Designing a nanobody against beta-lactamase HcpC

The target was beta-lactamase HcpC from an unclassified Pseudoalteromonas, possibly a single domain of it: MLEQNPELTPETQALIEKAQRGDADAQCNLGLMYINGQGVAQSDEKAVEYYHLAAEQGNALGQCNLGVMYKRGKGVAQSDEKAVKYYQLAAGQGNALGQCNLGVMYERGKGVAQSDESG

The starting nanobody, numbered sequentially along its chain, was: EVQLQASGGGLVQAGGSLRLSCAASGRSLSLFTTAWFRQAPGKEREFVTAINSNGSSTSYTDSVKGRFTISRDNAKNTVYLEMNSLKPEDTAVYYCATAPDGYFGLSRDENDYDYWGQGTQVTVSS

All structures and binding changes here were computed by a prediction model, not measured in the lab.

1. The nanobody swap Pro100→His, in CDR3, underperformed the starting design by a wide margin in silico. Proline had rested against the target's Cys100, Asn101 and Val104, whereas histidine left the model unable to place the binder reliably. The site probably suited a compact, rigid ring, and the starting design remained the current lead.

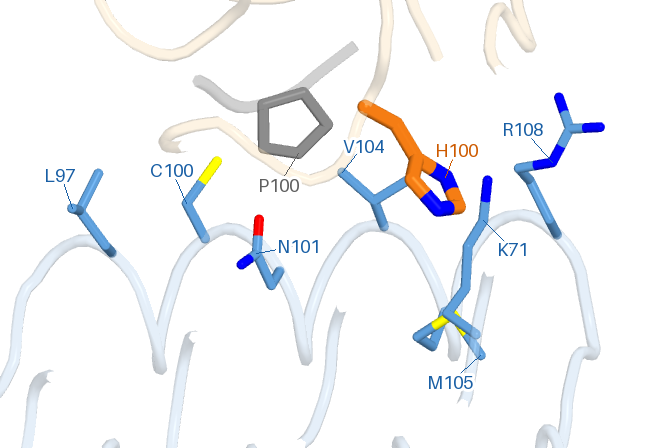
Pro100→His near the target's Cys100, Asn101 and Val104, with the old side chain gray, the new one orange and target residues blue. Here and below, any dashes link polar atoms that lie close in one sampled model; only those that persist from model to model count as bonds in the text.

2. Ala99→Glu, in CDR3, was predicted to boost binding. Alanine had only grazed the target's Arg72, but the longer, negatively charged glutamate formed a salt bridge with it, the likely source of the gain. Elsewhere, the binder's Leu31 reached target Leu97, and its Phe104 left target Lys74. This candidate became the current lead.

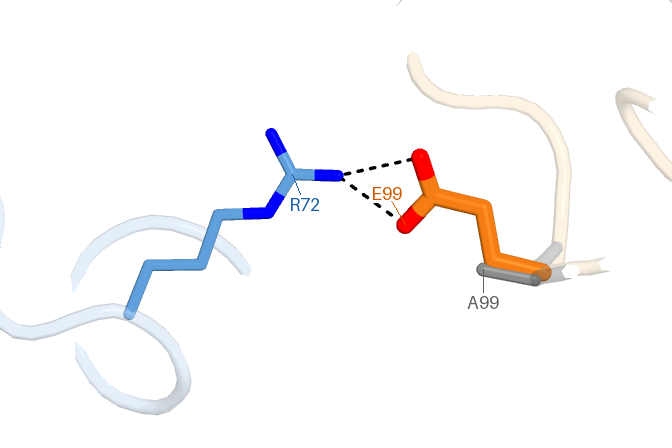
Ala99→Glu beside the target's Arg72.

3. Pro100→Arg was far inferior by the score and was dropped. Proline's fit against target Cys100, Asn101 and Val104 again gave way to an uncertain binding arrangement. Arginine and histidine are both larger and more polar than proline, and neither restrains the backbone as it does.

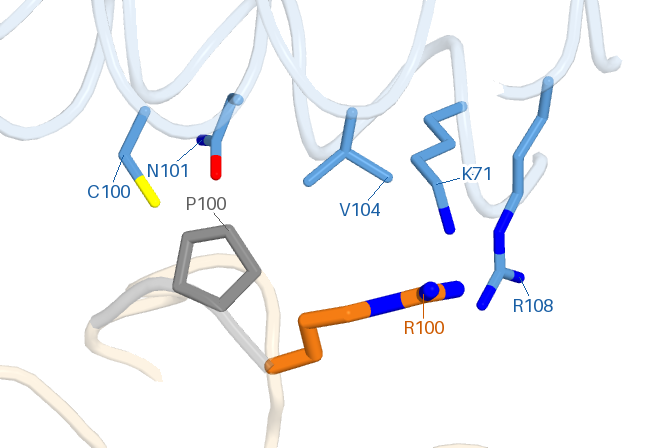
Pro100→Arg near the target's Cys100, Asn101 and Val104.

4. With Asn54→Asp + Tyr103→Pro, the nanobody outperformed the current lead in silico, and both swaps were kept. Position 54, in CDR2, had no lasting target contact in either form. In CDR3, tyrosine had lain against target Leu61, Asn65 and Leu97, while proline met Ile35, Asn65 and Val68; the binder's Phe104 also regained target Lys74. Proline may have settled the loop on this largely nonpolar patch, though neither swap was tested alone.

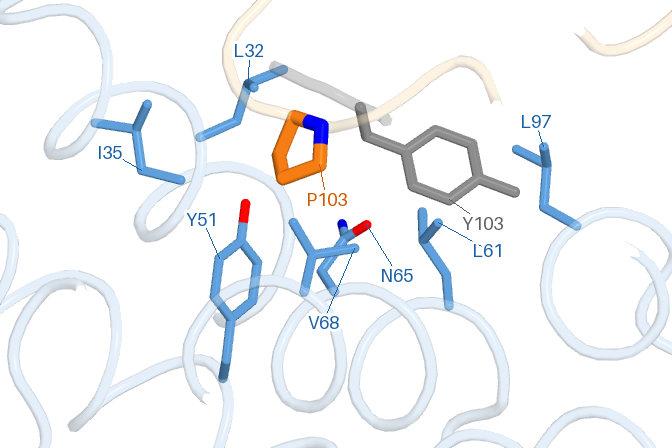
Tyr103→Pro among the target's Ile35, Leu61, Asn65, Val68 and Leu97.

5. Thr34→Phe + Pro103→Asn made the nanobody less likely to bind, by the model, and was discarded. Position 34, in CDR1, made no consistent target contact before or after. The short, polar asparagine gave up proline's contacts and merely brushed target Leu32, while the binder's Phe104 traded target Arg72 and Lys74 for Tyr51 and Asn65. Lost packing was a plausible cause, but the bulky new Phe34 could also have disturbed the binder.

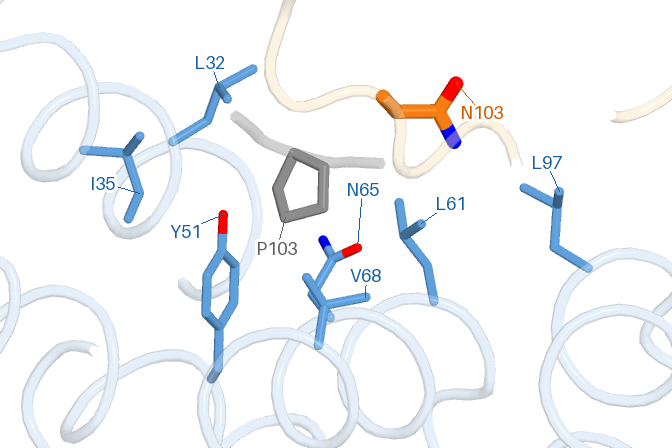
Pro103→Asn near the target's Leu32, Ile35, Asn65 and Val68.

6. Leu31→Asn + Thr34→Val, both in CDR1, was predicted to diminish binding, so the current lead stood. Leucine had covered the target's Ala96, Leu97 and Cys100, and asparagine kept only the last two. Position 34 again lacked a regular contact. An amide was probably a poor match for this hydrophobic patch, although the pairing left its share uncertain.

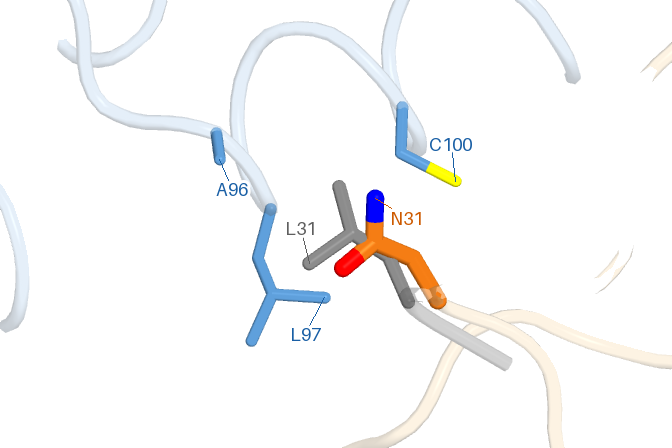
Leu31→Asn beside the target's Ala96, Leu97 and Cys100.

7. Leu31→Arg, on its own, underperformed in silico and was not kept. Arginine still touched target Ala96 and Cys100, but it lost Leu97 and found no salt bridge. This single swap supported the inference that the patch preferred leucine's nonpolar shape.

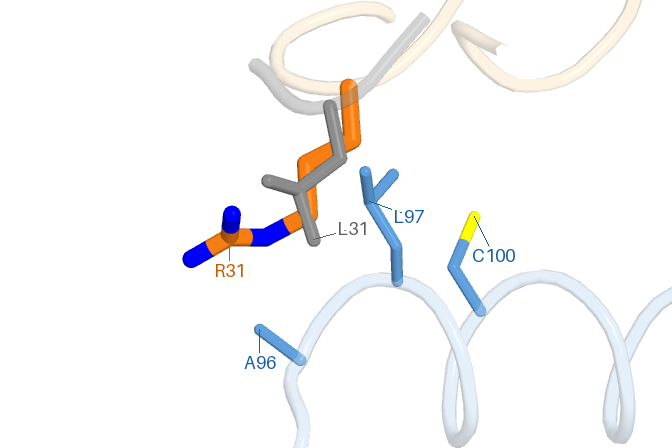
Leu31→Arg beside the target's Ala96, Leu97 and Cys100.

8. The candidate carrying Leu31→Ile + Pro103→Phe was much less likely to bind, by the model, and was set aside. Isoleucine, which branches closer to the backbone, retained only target Cys100 of leucine's partners. Phenylalanine lay against target Leu32, Leu61 and Leu97 instead of proline's Ile35, Asn65 and Val68. Despite a new backbone hydrogen bond from binder Gly105 to target Asn36, hydrophobic side chains were not enough; shape seemed to matter at one or both positions.

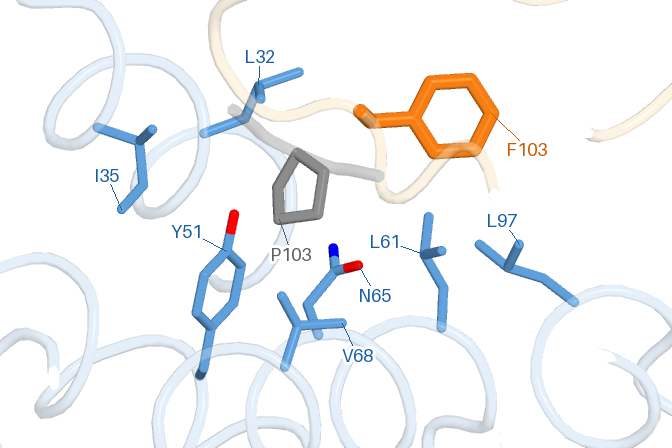
Pro103→Phe near the target's Leu32, Ile35, Leu61 and Leu97.

9. Gly102→Thr + Pro103→Gln, in CDR3, was superior by the score and became the current lead. Threonine met target Val68, where glycine had made no stable contact. Glutamine, one carbon longer than asparagine, reached target Leu32 and Leu61 and hydrogen-bonded to Asn65. The binder's Phe104 left target Arg72 and Lys74 for Leu32, Tyr51 and Asn65, but similar shifts had occurred in candidates 5 and 8. The new contacts at 102 and 103 together thus offered the better explanation.

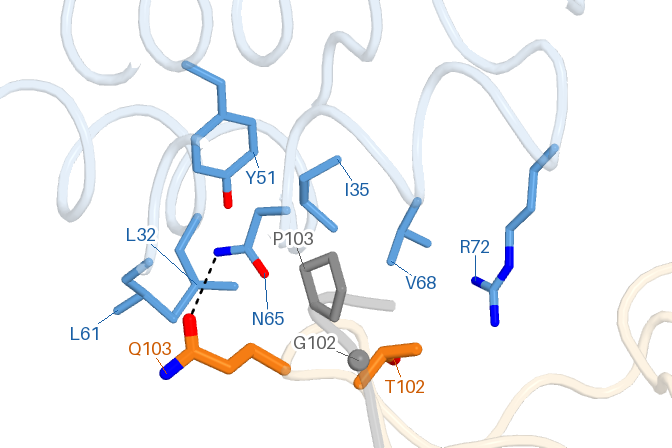
Gly102→Thr + Pro103→Gln against the target's Leu32, Leu61, Asn65 and Val68.

10. Arg27→Pro + Tyr115→Asn underperformed in silico, and neither swap was retained. In CDR1, proline abolished arginine's salt bridge with target Glu107. In CDR3, tyrosine had hydrogen-bonded to that same glutamate while lying against target Val104 and Arg108; asparagine offered only a hydrogen bond to Arg108. The binder's Asp114 also lost its salt bridge to Arg108. Thinning this polar network probably accounted for the decline.

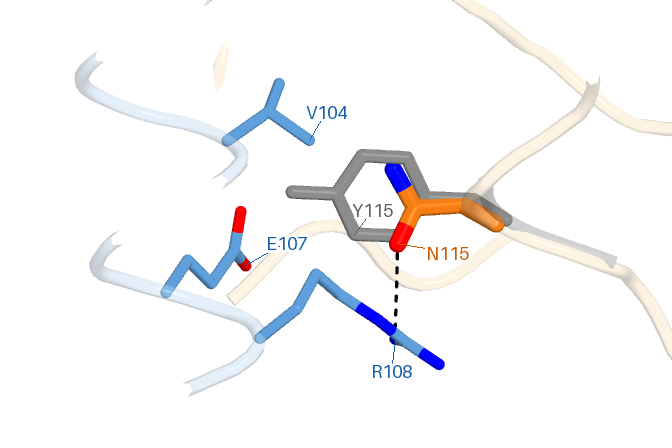
Tyr115→Asn near the target's Val104, Glu107 and Arg108.

11. Predicted binding diminished with Phe32→Ile, in CDR1, leaving the current lead in place. The aromatic ring had spanned target Cys100 and Val104, whereas the smaller isoleucine scarcely reached Cys100. The binder's Glu1, Leu31 and Asp101 also lost contacts, suggesting that the ring helped seat the surrounding interface.

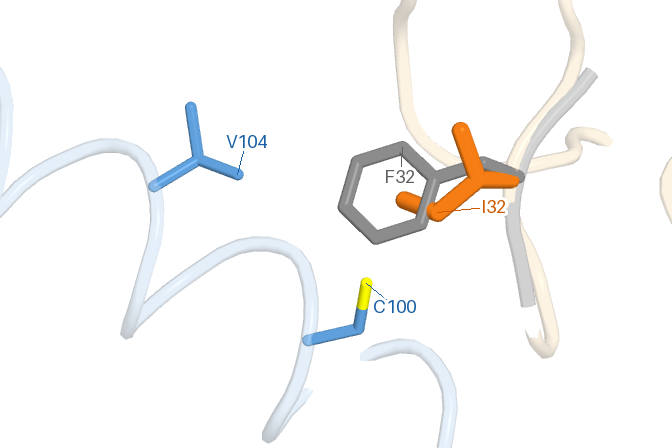
Phe32→Ile beside the target's Cys100 and Val104.

12. Pro100→Asn + Asp101→Val, in CDR3, was markedly inferior by the score and was dropped. Asparagine hydrogen-bonded to target Asn101 but gave up Cys100 and Val104, and valine only skimmed target Leu97, which aspartate had contacted. The binder's Leu31 and Phe32 lost packing too. Valine may have contributed, but every replacement of Pro100, including this modestly sized one, had fared poorly, pointing to proline's rigidity or nonpolar surface.

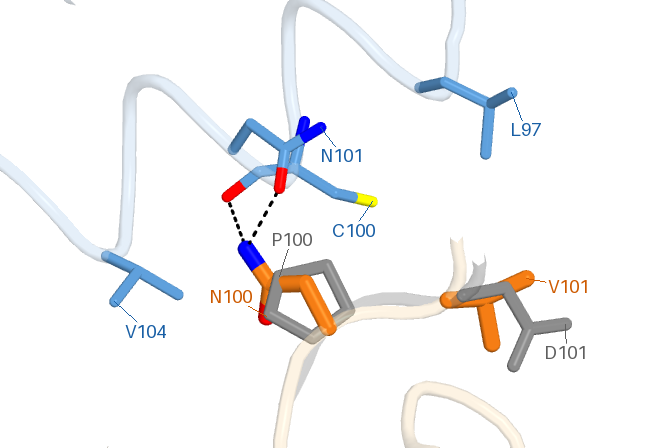
Pro100→Asn + Asp101→Val near the target's Leu97, Cys100, Asn101 and Val104.

13. By the model, Asp101→Arg + Asp114→Glu left the nanobody less likely to bind, and it was not adopted. Arginine kept the contact with target Leu97. Glutamate, also in CDR3, preserved aspartate's salt bridges with target Lys71 and Arg108 and added another with Lys110. The contacts did not explain the decline.

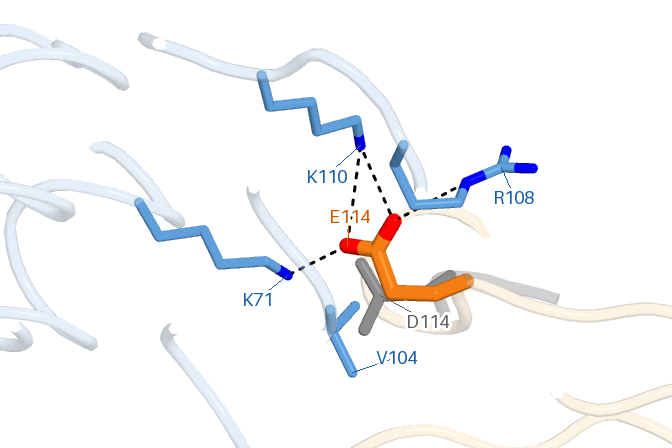
Asp114→Glu among the target's Lys71, Val104, Arg108 and Lys110.

14. Asp112→Phe + Asp114→Tyr, in CDR3, was predicted to diminish binding and was discarded. Phenylalanine still lay against target Arg72, while tyrosine touched Lys71 and Val104 and kept the backbone hydrogen bond to Arg108. The aspartates' salt bridges to Arg72, Lys71 and Arg108 were all gone, however. Neutral rings apparently could not replace acids along this positively charged surface.

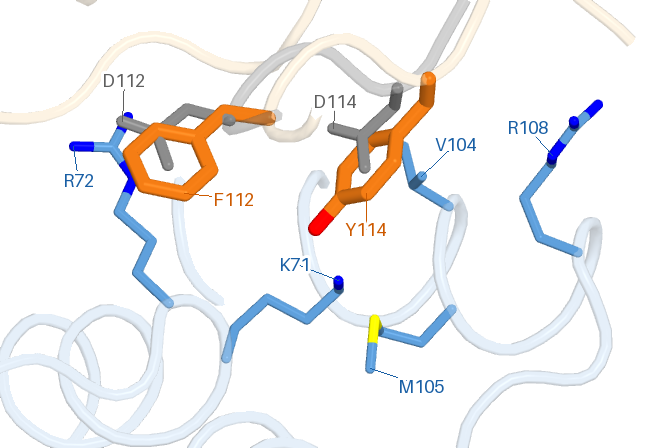
Asp112→Phe + Asp114→Tyr near the target's Lys71, Arg72, Val104 and Arg108.

15. Ser56→Gly + Thr102→Gly was inferior by the score, so the current lead held. Position 56, in CDR2, made no persistent target contact either way. Restoring glycine at 102 removed the contact with target Val68, and binder Asp101 slipped off target Leu97. This fitted a useful role for threonine, although added flexibility at 56 could have contributed.

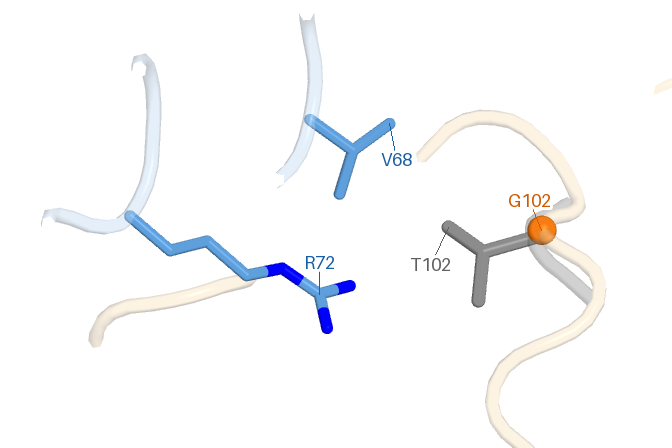
Thr102→Gly near the target's Val68 and Arg72.

16. Glu99→Ser + Thr102→Gly greatly underperformed in silico and was dropped. Serine, short and uncharged, could not maintain the salt bridge with target Arg72, and glycine again lost target Val68. The binder's Gln103 also lost its hydrogen bond to target Asn65, and its Phe104 left target Leu32. The steeper fall than in candidate 15 agreed with the benefit of Glu99 isolated in candidate 2.

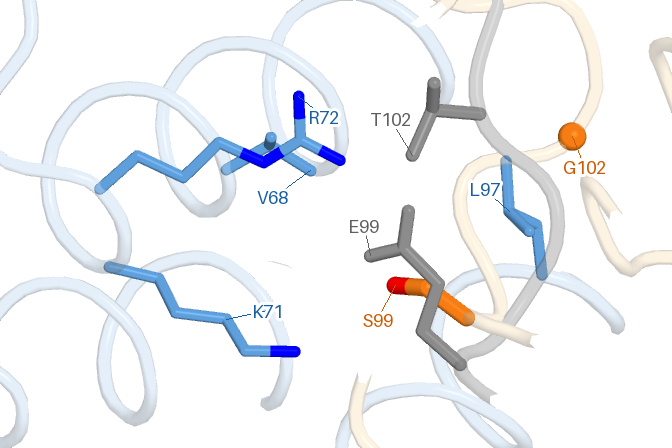
Glu99→Ser + Thr102→Gly near the target's Val68, Arg72 and Leu97.

The best design was candidate 9, which carried Asn54→Asp + Ala99→Glu + Gly102→Thr + Tyr103→Gln and far outperformed the start in silico, with a confidently predicted interface: EVQLQASGGGLVQAGGSLRLSCAASGRSLSLFTTAWFRQAPGKEREFVTAINSDGSSTSYTDSVKGRFTISRDNAKNTVYLEMNSLKPEDTAVYYCATEPDTQFGLSRDENDYDYWGQGTQVTVSS

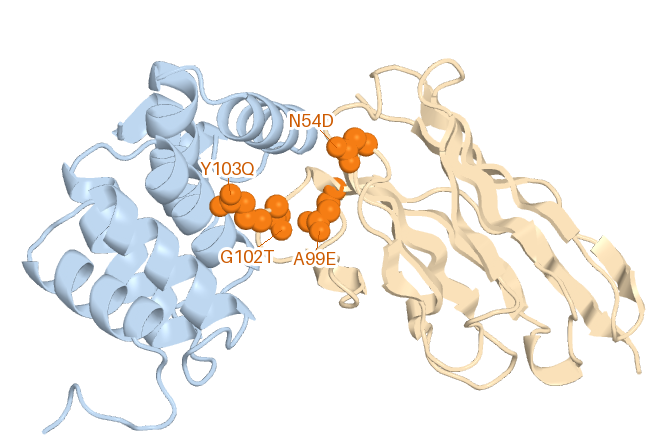
The final complex, with the target pale blue, the binder pale orange and side chains that differ from the start as orange spheres.

Against this target, the predictions favored a close-fitting nonpolar center: the binder's Leu31, Phe32 and Pro100 over the target's Ala96, Leu97, Cys100 and Val104. Beside it, they favored a small side chain such as threonine at binder position 102, touching target Val68, paired with a glutamine at 103 that could reach target Asn65. The binder's Phe104, never varied, covered the neighboring patch around target Ile35, Tyr51 and Met69.

Around that center, the predictions favored complementary charges: binder Glu99 and Asp112 facing target Arg72, binder Asp114 facing target Lys71 and Arg108, and binder Arg27 and Tyr115 engaging target Glu107. They argued against replacing Pro100, shrinking Phe32, making position 31 polar or trading the acids for neutral residues. An extra salt bridge or hydrogen bond did not by itself ensure a better predicted binder.